# A nanobody interface with a Sulfurimonas DUF255 protein

The starting design was a 120-residue nanobody (VHH) set against a DUF255 domain-containing protein from Sulfurimonas, possibly a single domain of it.

Target sequence: MKNIILILLFSVFVFADGYRDFAESMSYETSYEVALKRAKEQKKNLMVLMVTNYCPWCSKFEKKTLMDADIDRAIKAKYIPLIINKEEKEFPSFLNVPVVPTTFFIEASTEKPFHQSVGFSNKIDFKNLLDALK

Starting nanobody: QVQLQESGGGLVQAGGSLRLSCAASGSISGFFQTGWYRQAPGKQRELVAHSVLGFPSLYADSVKGRFTISRDNAKNTVYLQMNSLKPEDTAVYYCNAVSARSRYGAGQYWGQGTQVTVSS

Predicted complex (target, then binder):
Amino acid sequence: MKNIILILLFSVFVFADGYRDFAESMSYETSYEVALKRAKEQKKNLMVLMVTNYCPWCSKFEKKTLMDADIDRAIKAKYIPLIINKEEKEFPSFLNVPVVPTTFFIEASTEKPFHQSVGFSNKIDFKNLLDALK
Amino acid sequence: QVQLQESGGGLVQAGGSLRLSCAASGSISGFFQTGWYRQAPGKQRELVAHSVLGFPSLYADSVKGRFTISRDNAKNTVYLQMNSLKPEDTAVYYCNAVSARSRYGAGQYWGQGTQVTVSS
């Protein structure tokens, strides 16, 4: 009778596909170039959410804040929202950050970020930030 | 273990000024993102000022031109200069910080608050 090494159970902590499910359900873009084109066409700016695999704080931000209907409406009134998993490396290098979740606010015409928010933010605080950005 | 401590609150007459300080203790090598928030009794917390390294600071419309957020990374301290104070500025003020280079990773930290009371 044998027992296997007990090392392998941490694979159940993987939530990598959650970011694509979030993007689909919330109609977020996942391609920087596509999002930029749409932002220019609609005369909006970009909001870019940077995430990684294995990011519980990213999942919390998505579920508790970004999926709220009032927050989503406030974002989309001014921005084309885009979510990028930095481990896929399909994004402009200026979006490469050491900390996730990180949200960039980017002027579409110049591709220059004009603000950034680092970490989880609850609905009240995030709404206040959006309002201050104008 | 990093802790934030606000100071500089108190009672001040309308039209006066206060400077709030928020000092970090523990192993932290600078603030990447800092903010000041306030909450009056019976009201939701609101953003006062938001600062992230490399970008201009943001302010709530109600304080623009009167309040200034600043930081001294060498002292691990964040400041809020509050000028032309109004009774409507009465609240508990909280500082918030995110360190990009903390030995404990990028943690988000909150202070315990300092009371500001502006009398008419």

All structures and statements about binding here come from predictions of the interface, and none was checked by experiment. Residues are numbered sequentially along each chain, without an antibody numbering scheme.

The nanobody lay along a target strand, Pro113 to Val118, and a neighbouring helix. CDR2 covered the first part of the strand with His50, Val52, Phe55 and Leu58, while Phe32 and Gln33 of CDR1 and Val98 of CDR3 gathered around target Val118. Framework residues Tyr37, Gln44, Arg45 and Leu47 met the helix, where Arg45 formed a salt bridge with target Asp125. Each trial was compared with the baseline, the best design up to that point.

## CDR2 along the target strand

In trial 1, Phe55Gly was predicted to diminish binding greatly. The binder's phenyl ring had rested against target Pro113, Phe114, His115 and Gln116, and with glycine the complex could not be modelled reliably. Losing this broad nonpolar surface probably removed an anchor.

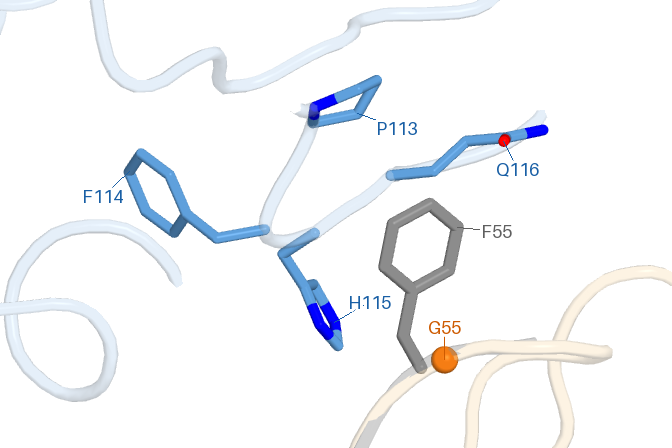
Phe55Gly laid onto the earlier pose beside target Pro113 to Gln116, with the old side chain gray, the new one orange and target residues blue. In every panel, a dashed line is a polar contact in that particular model; the text follows the consensus of the predictions, so the two can differ.

With His50Thr in trial 2, the modelled interaction got weaker. Binder His50 had hydrogen-bonded to target His115 and lain against both that residue and Leu129, linking strand and helix. Threonine only grazed His115 and seemed too short to span the gap.

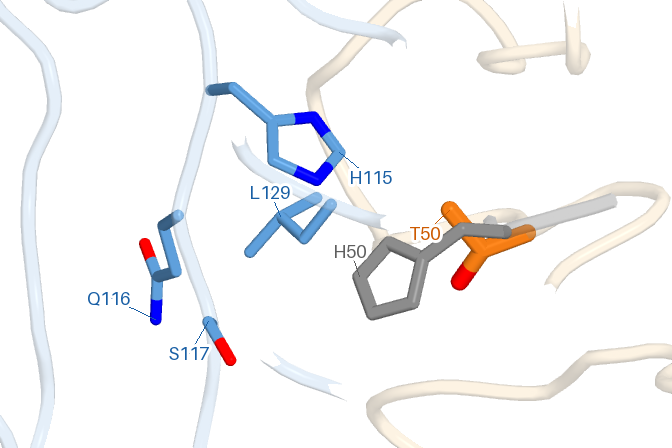
His50Thr with target His115, Gln116, Ser117 and Leu129.

Val52Leu, in trial 3, sharply diminished predicted binding. Valine had fitted against target His115 and Gln116, whereas the leucine variant found no dependable placement. Both side chains are hydrophobic, so leucine's extra length may have crowded a tight space.

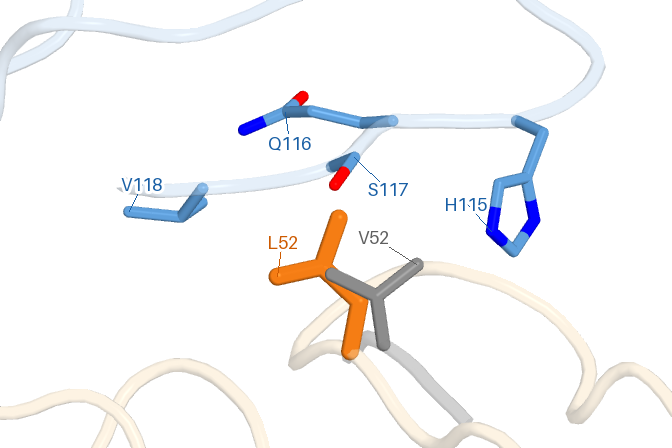
Val52Leu with target His115, Gln116, Ser117 and Val118.

Trial 4 introduced His50Asn, and the modelled interaction became much weaker. Asparagine kept the hydrogen bond to target His115 but lost the ring's packing with His115 and Leu129. Binder Gln44 also left target Ile124, while CDR3 gained contacts with target Pro56, Val99 and Val100. The hydrogen bond alone was apparently not enough at position 50.

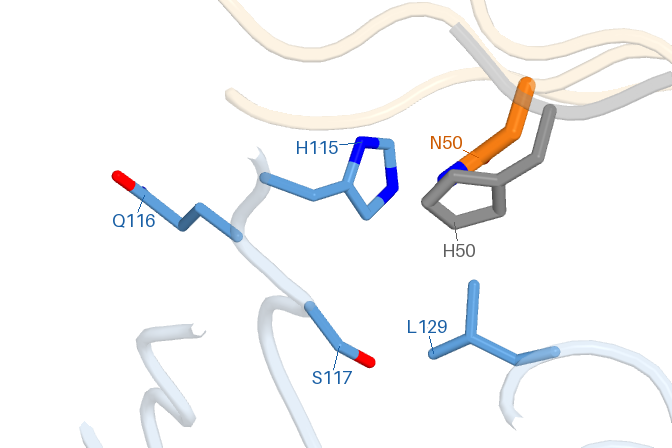
His50Asn with target His115, Gln116, Ser117 and Leu129.

Phe55Asp was predicted to diminish binding severely in trial 5. As with glycine, no reliable complex emerged. A short carboxylate offers little to the surface the ring had covered, and shielding its charge from water would probably add a cost.

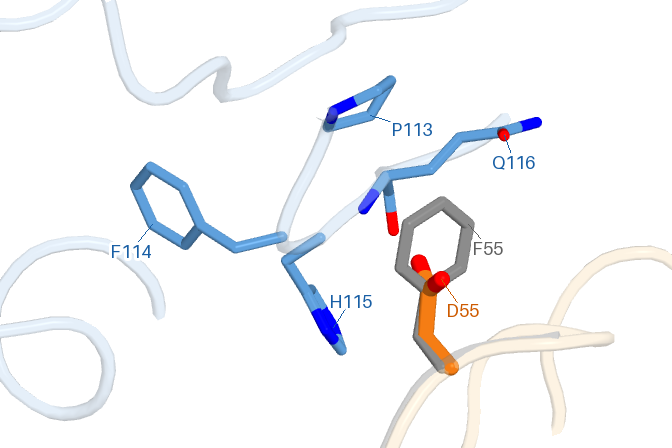
Phe55Asp laid onto the earlier pose beside target Pro113 to Gln116.

In trial 6, Phe55Ile weakened the modelled interaction. Isoleucine still touched target His115 and Gln116 but did not reach Pro113 or Phe114. Hydrophobic character seemed to replace only part of what the larger, flat ring supplied.

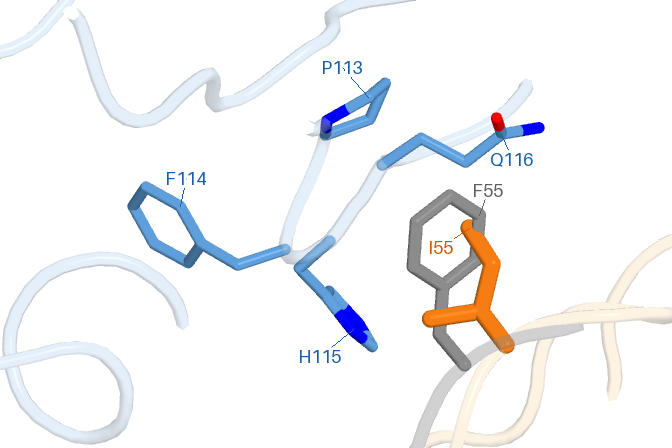
Phe55Ile with target Pro113 to Gln116.

## The flanks of the strand and its neighbouring loop

Ala100Glu, in CDR3, left predicted binding essentially unchanged in trial 7. Alanine had only brushed Val99 in a target loop, and glutamate did the same, its charge finding no partner. Elsewhere, binder Leu58 lost touch with target Ala132.

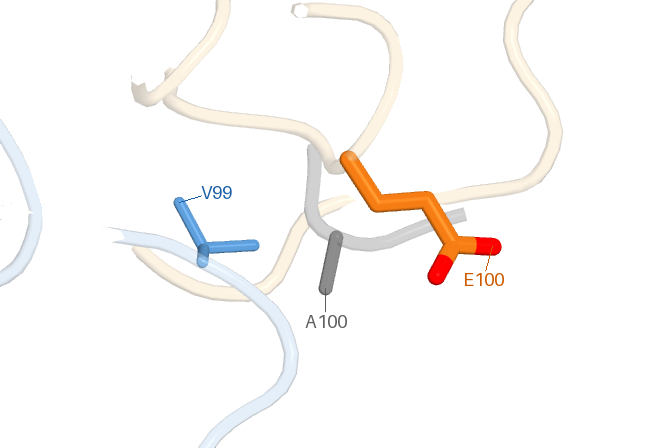
Ala100Glu with target Val99.

Trial 8 made the mutation His50Ser, and the modelled interaction got far weaker. Serine hardly reached target His115, giving up both the hydrogen bond and the Leu129 contact. Binder Gln33 and Leu47 also lost packing with target Val118 and Asn128, respectively, although binder Tyr104 met target Pro56. All the smaller replacements tried thus pointed to a need for histidine's bulk, though the contacts did not clearly explain why threonine cost least.

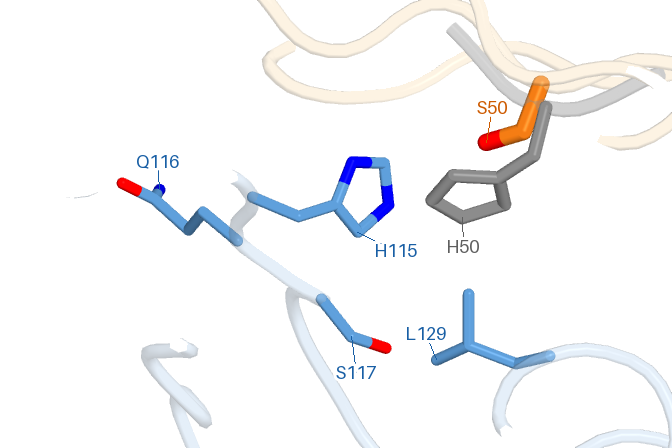
His50Ser with target His115, Gln116, Ser117 and Leu129.

Leu58Ile made no appreciable difference to predicted binding in trial 9, and leucine was retained. Isoleucine preserved the contacts with target His115, Ala132 and Leu133 and added Leu129, while binder Tyr104 again touched target Pro56. This patch between strand and helix appeared to accept either isomer.

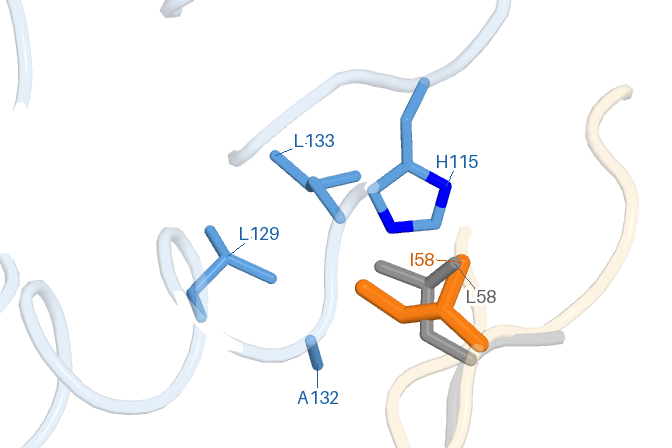
Leu58Ile with target His115, Leu129, Ala132 and Leu133.

In trial 10, Gln33Pro in CDR1 was predicted to diminish binding. Glutamine had leaned against target Val118 and hydrogen-bonded to its backbone. Proline, which has no hydrogen-bond donor, made no lasting contact. New CDR3 contacts with target Pro56, Trp57 and Val100 apparently did not make up for the loss.

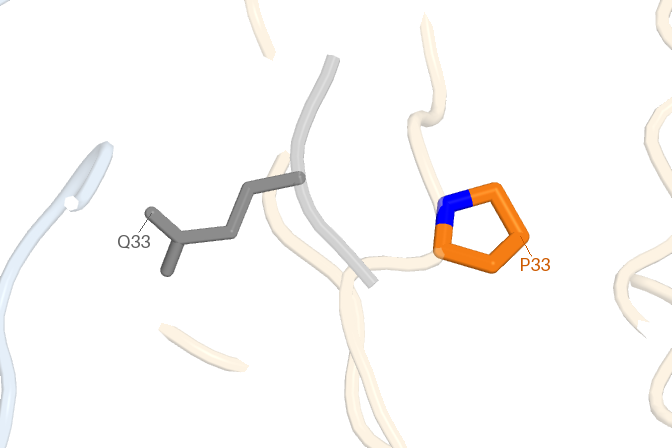
Gln33Pro, with the old binder laid onto the new pose and no target residue near enough to draw.

The mutation in trial 11, Phe55Thr, gave a weaker modelled interaction. Of the stretch that phenylalanine had covered, threonine touched only target His115. Like isoleucine, it cost less than glycine or aspartate, perhaps because its methyl group preserved a little nonpolar contact.

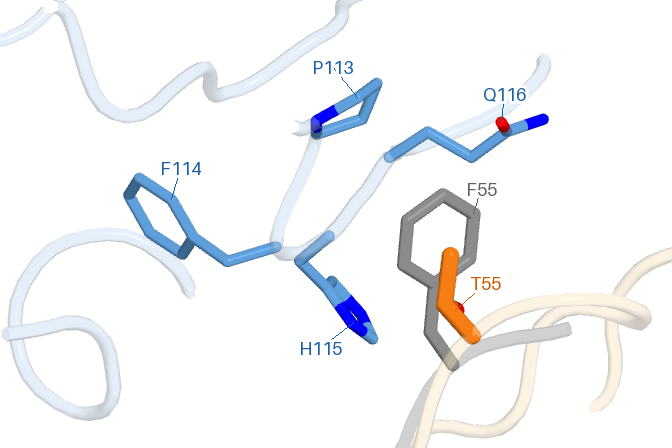
Phe55Thr with target Pro113 to Gln116.

Ala100Arg was predicted to boost binding in trial 12 and was carried into the baseline. Where alanine had merely skimmed target Val99, arginine lay against it and hydrogen-bonded to the backbone of target Pro98. Binder Tyr104 and Ala106 also formed backbone-to-backbone hydrogen bonds with target Val100. Arginine can donate a hydrogen bond to a backbone carbonyl, which glutamate ordinarily cannot, and this may have secured CDR3 against the loop.

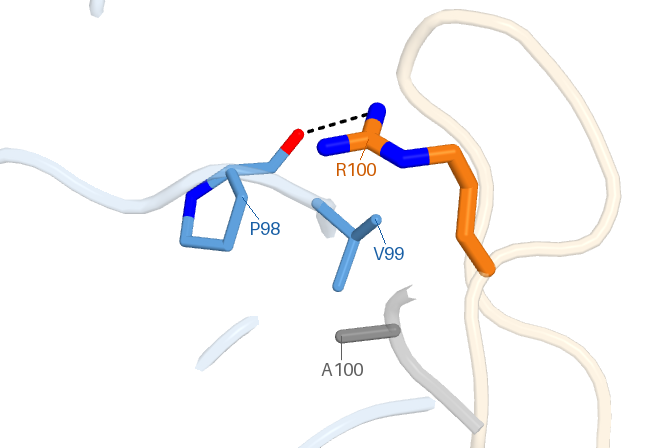
Ala100Arg near target Pro98 and Val99, with the old binder laid onto the new pose.

## Side-chain size and backbone shape in CDR2 and CDR3

In trial 13, Leu58Trp made the modelled interaction much weaker. Leucine had nestled among target His115, Ala132 and Leu133, but the tryptophan variant could not be placed with confidence. A site that tolerated isoleucine probably lacked room for an indole ring.

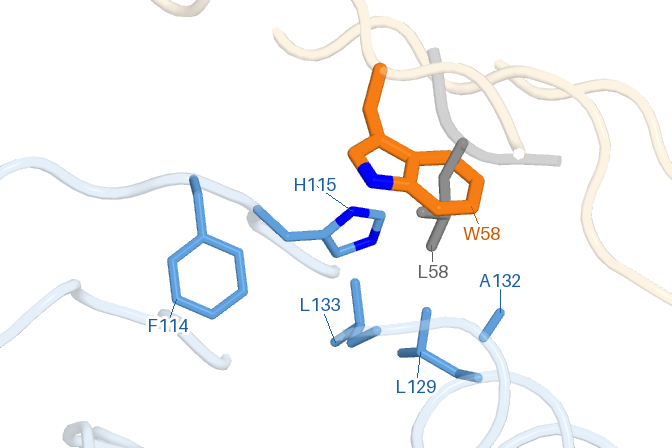
Leu58Trp with target Phe114, His115, Leu129, Ala132 and Leu133.

Ala106Gly diminished predicted binding in trial 14. Alanine had touched target Val99 and shared a backbone hydrogen bond with target Val100, and glycine kept neither. Binder Arg100 also lost its hold on Pro98 and Val99, and binder Tyr104 lost its bond to Val100. Since glycine can make the same backbone bonds, the likelier causes were the missing methyl group and a more flexible CDR3.

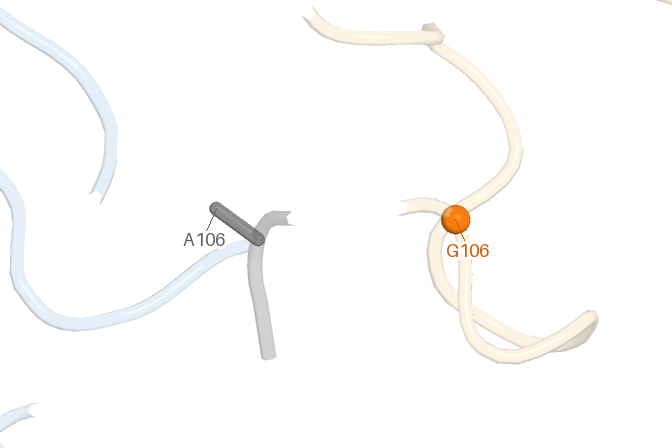
Ala106Gly, with the old binder laid onto the new pose and no target residue near enough to draw.

With Val52Pro in trial 15, the modelled interaction got stronger, and the mutation was kept. In this baseline valine rested only against target Gln116, whereas proline met His115 as well. Binder His50 shifted its packing from target His115 to Ser117 while keeping its hydrogen bond. Proline's compact ring may have suited a space too tight for leucine, and may also have stiffened CDR2.

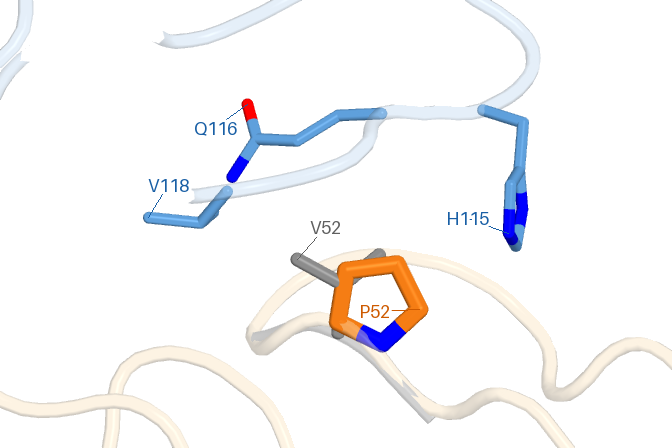
Val52Pro with target His115, Gln116 and Val118.

## The resulting complex

The best design overall carried Val52Pro + Ala100Arg. It was predicted to bind far more strongly than the starting nanobody, and its interface was modelled with confidence.

Final nanobody: QVQLQESGGGLVQAGGSLRLSCAASGSISGFFQTGWYRQAPGKQRELVAHSPLGFPSLYADSVKGRFTISRDNAKNTVYLQMNSLKPEDTAVYYCNAVSRRSRYGAGQYWGQGTQVTVSS

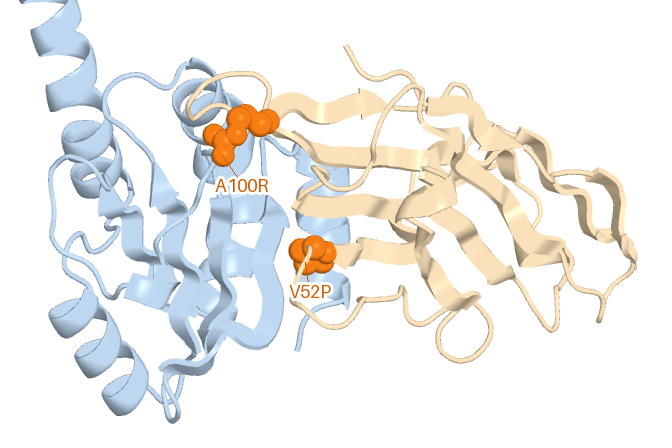
The whole final complex, with the target pale blue, the binder pale orange and the side chains that differ from the start as orange spheres.

## What the predictions favor against this target

Along the target strand from Pro113 to Val118, the predictions favored a closely fitted CDR2. That meant a broad aromatic ring at binder position 55, and histidine at 50 to bond with target His115 while reaching Leu129. Position 52 called for a compact residue, with proline the best of those tried, and position 58 for a medium aliphatic side chain such as leucine or isoleucine. Glutamine at 33 supplied a hydrogen bond to the backbone of target Val118.

At the target loop from Pro98 to Val100, the predictions favored a long hydrogen-bond donor, arginine, at binder position 100 and alanine at 106, with CDR3 pairing backbone to backbone. Framework contacts with the helix, including the salt bridge from binder Arg45 to target Asp125, persisted in the final model but were not tested by mutation.

The modelled results argued against smaller side chains at binder positions 50 and 55, larger ones at 52 and 58, proline at 33 and glycine at 106. Extra contacts alone were an unreliable guide, since several variants gained them in CDR3 while losing contacts along the strand and were predicted to bind more weakly.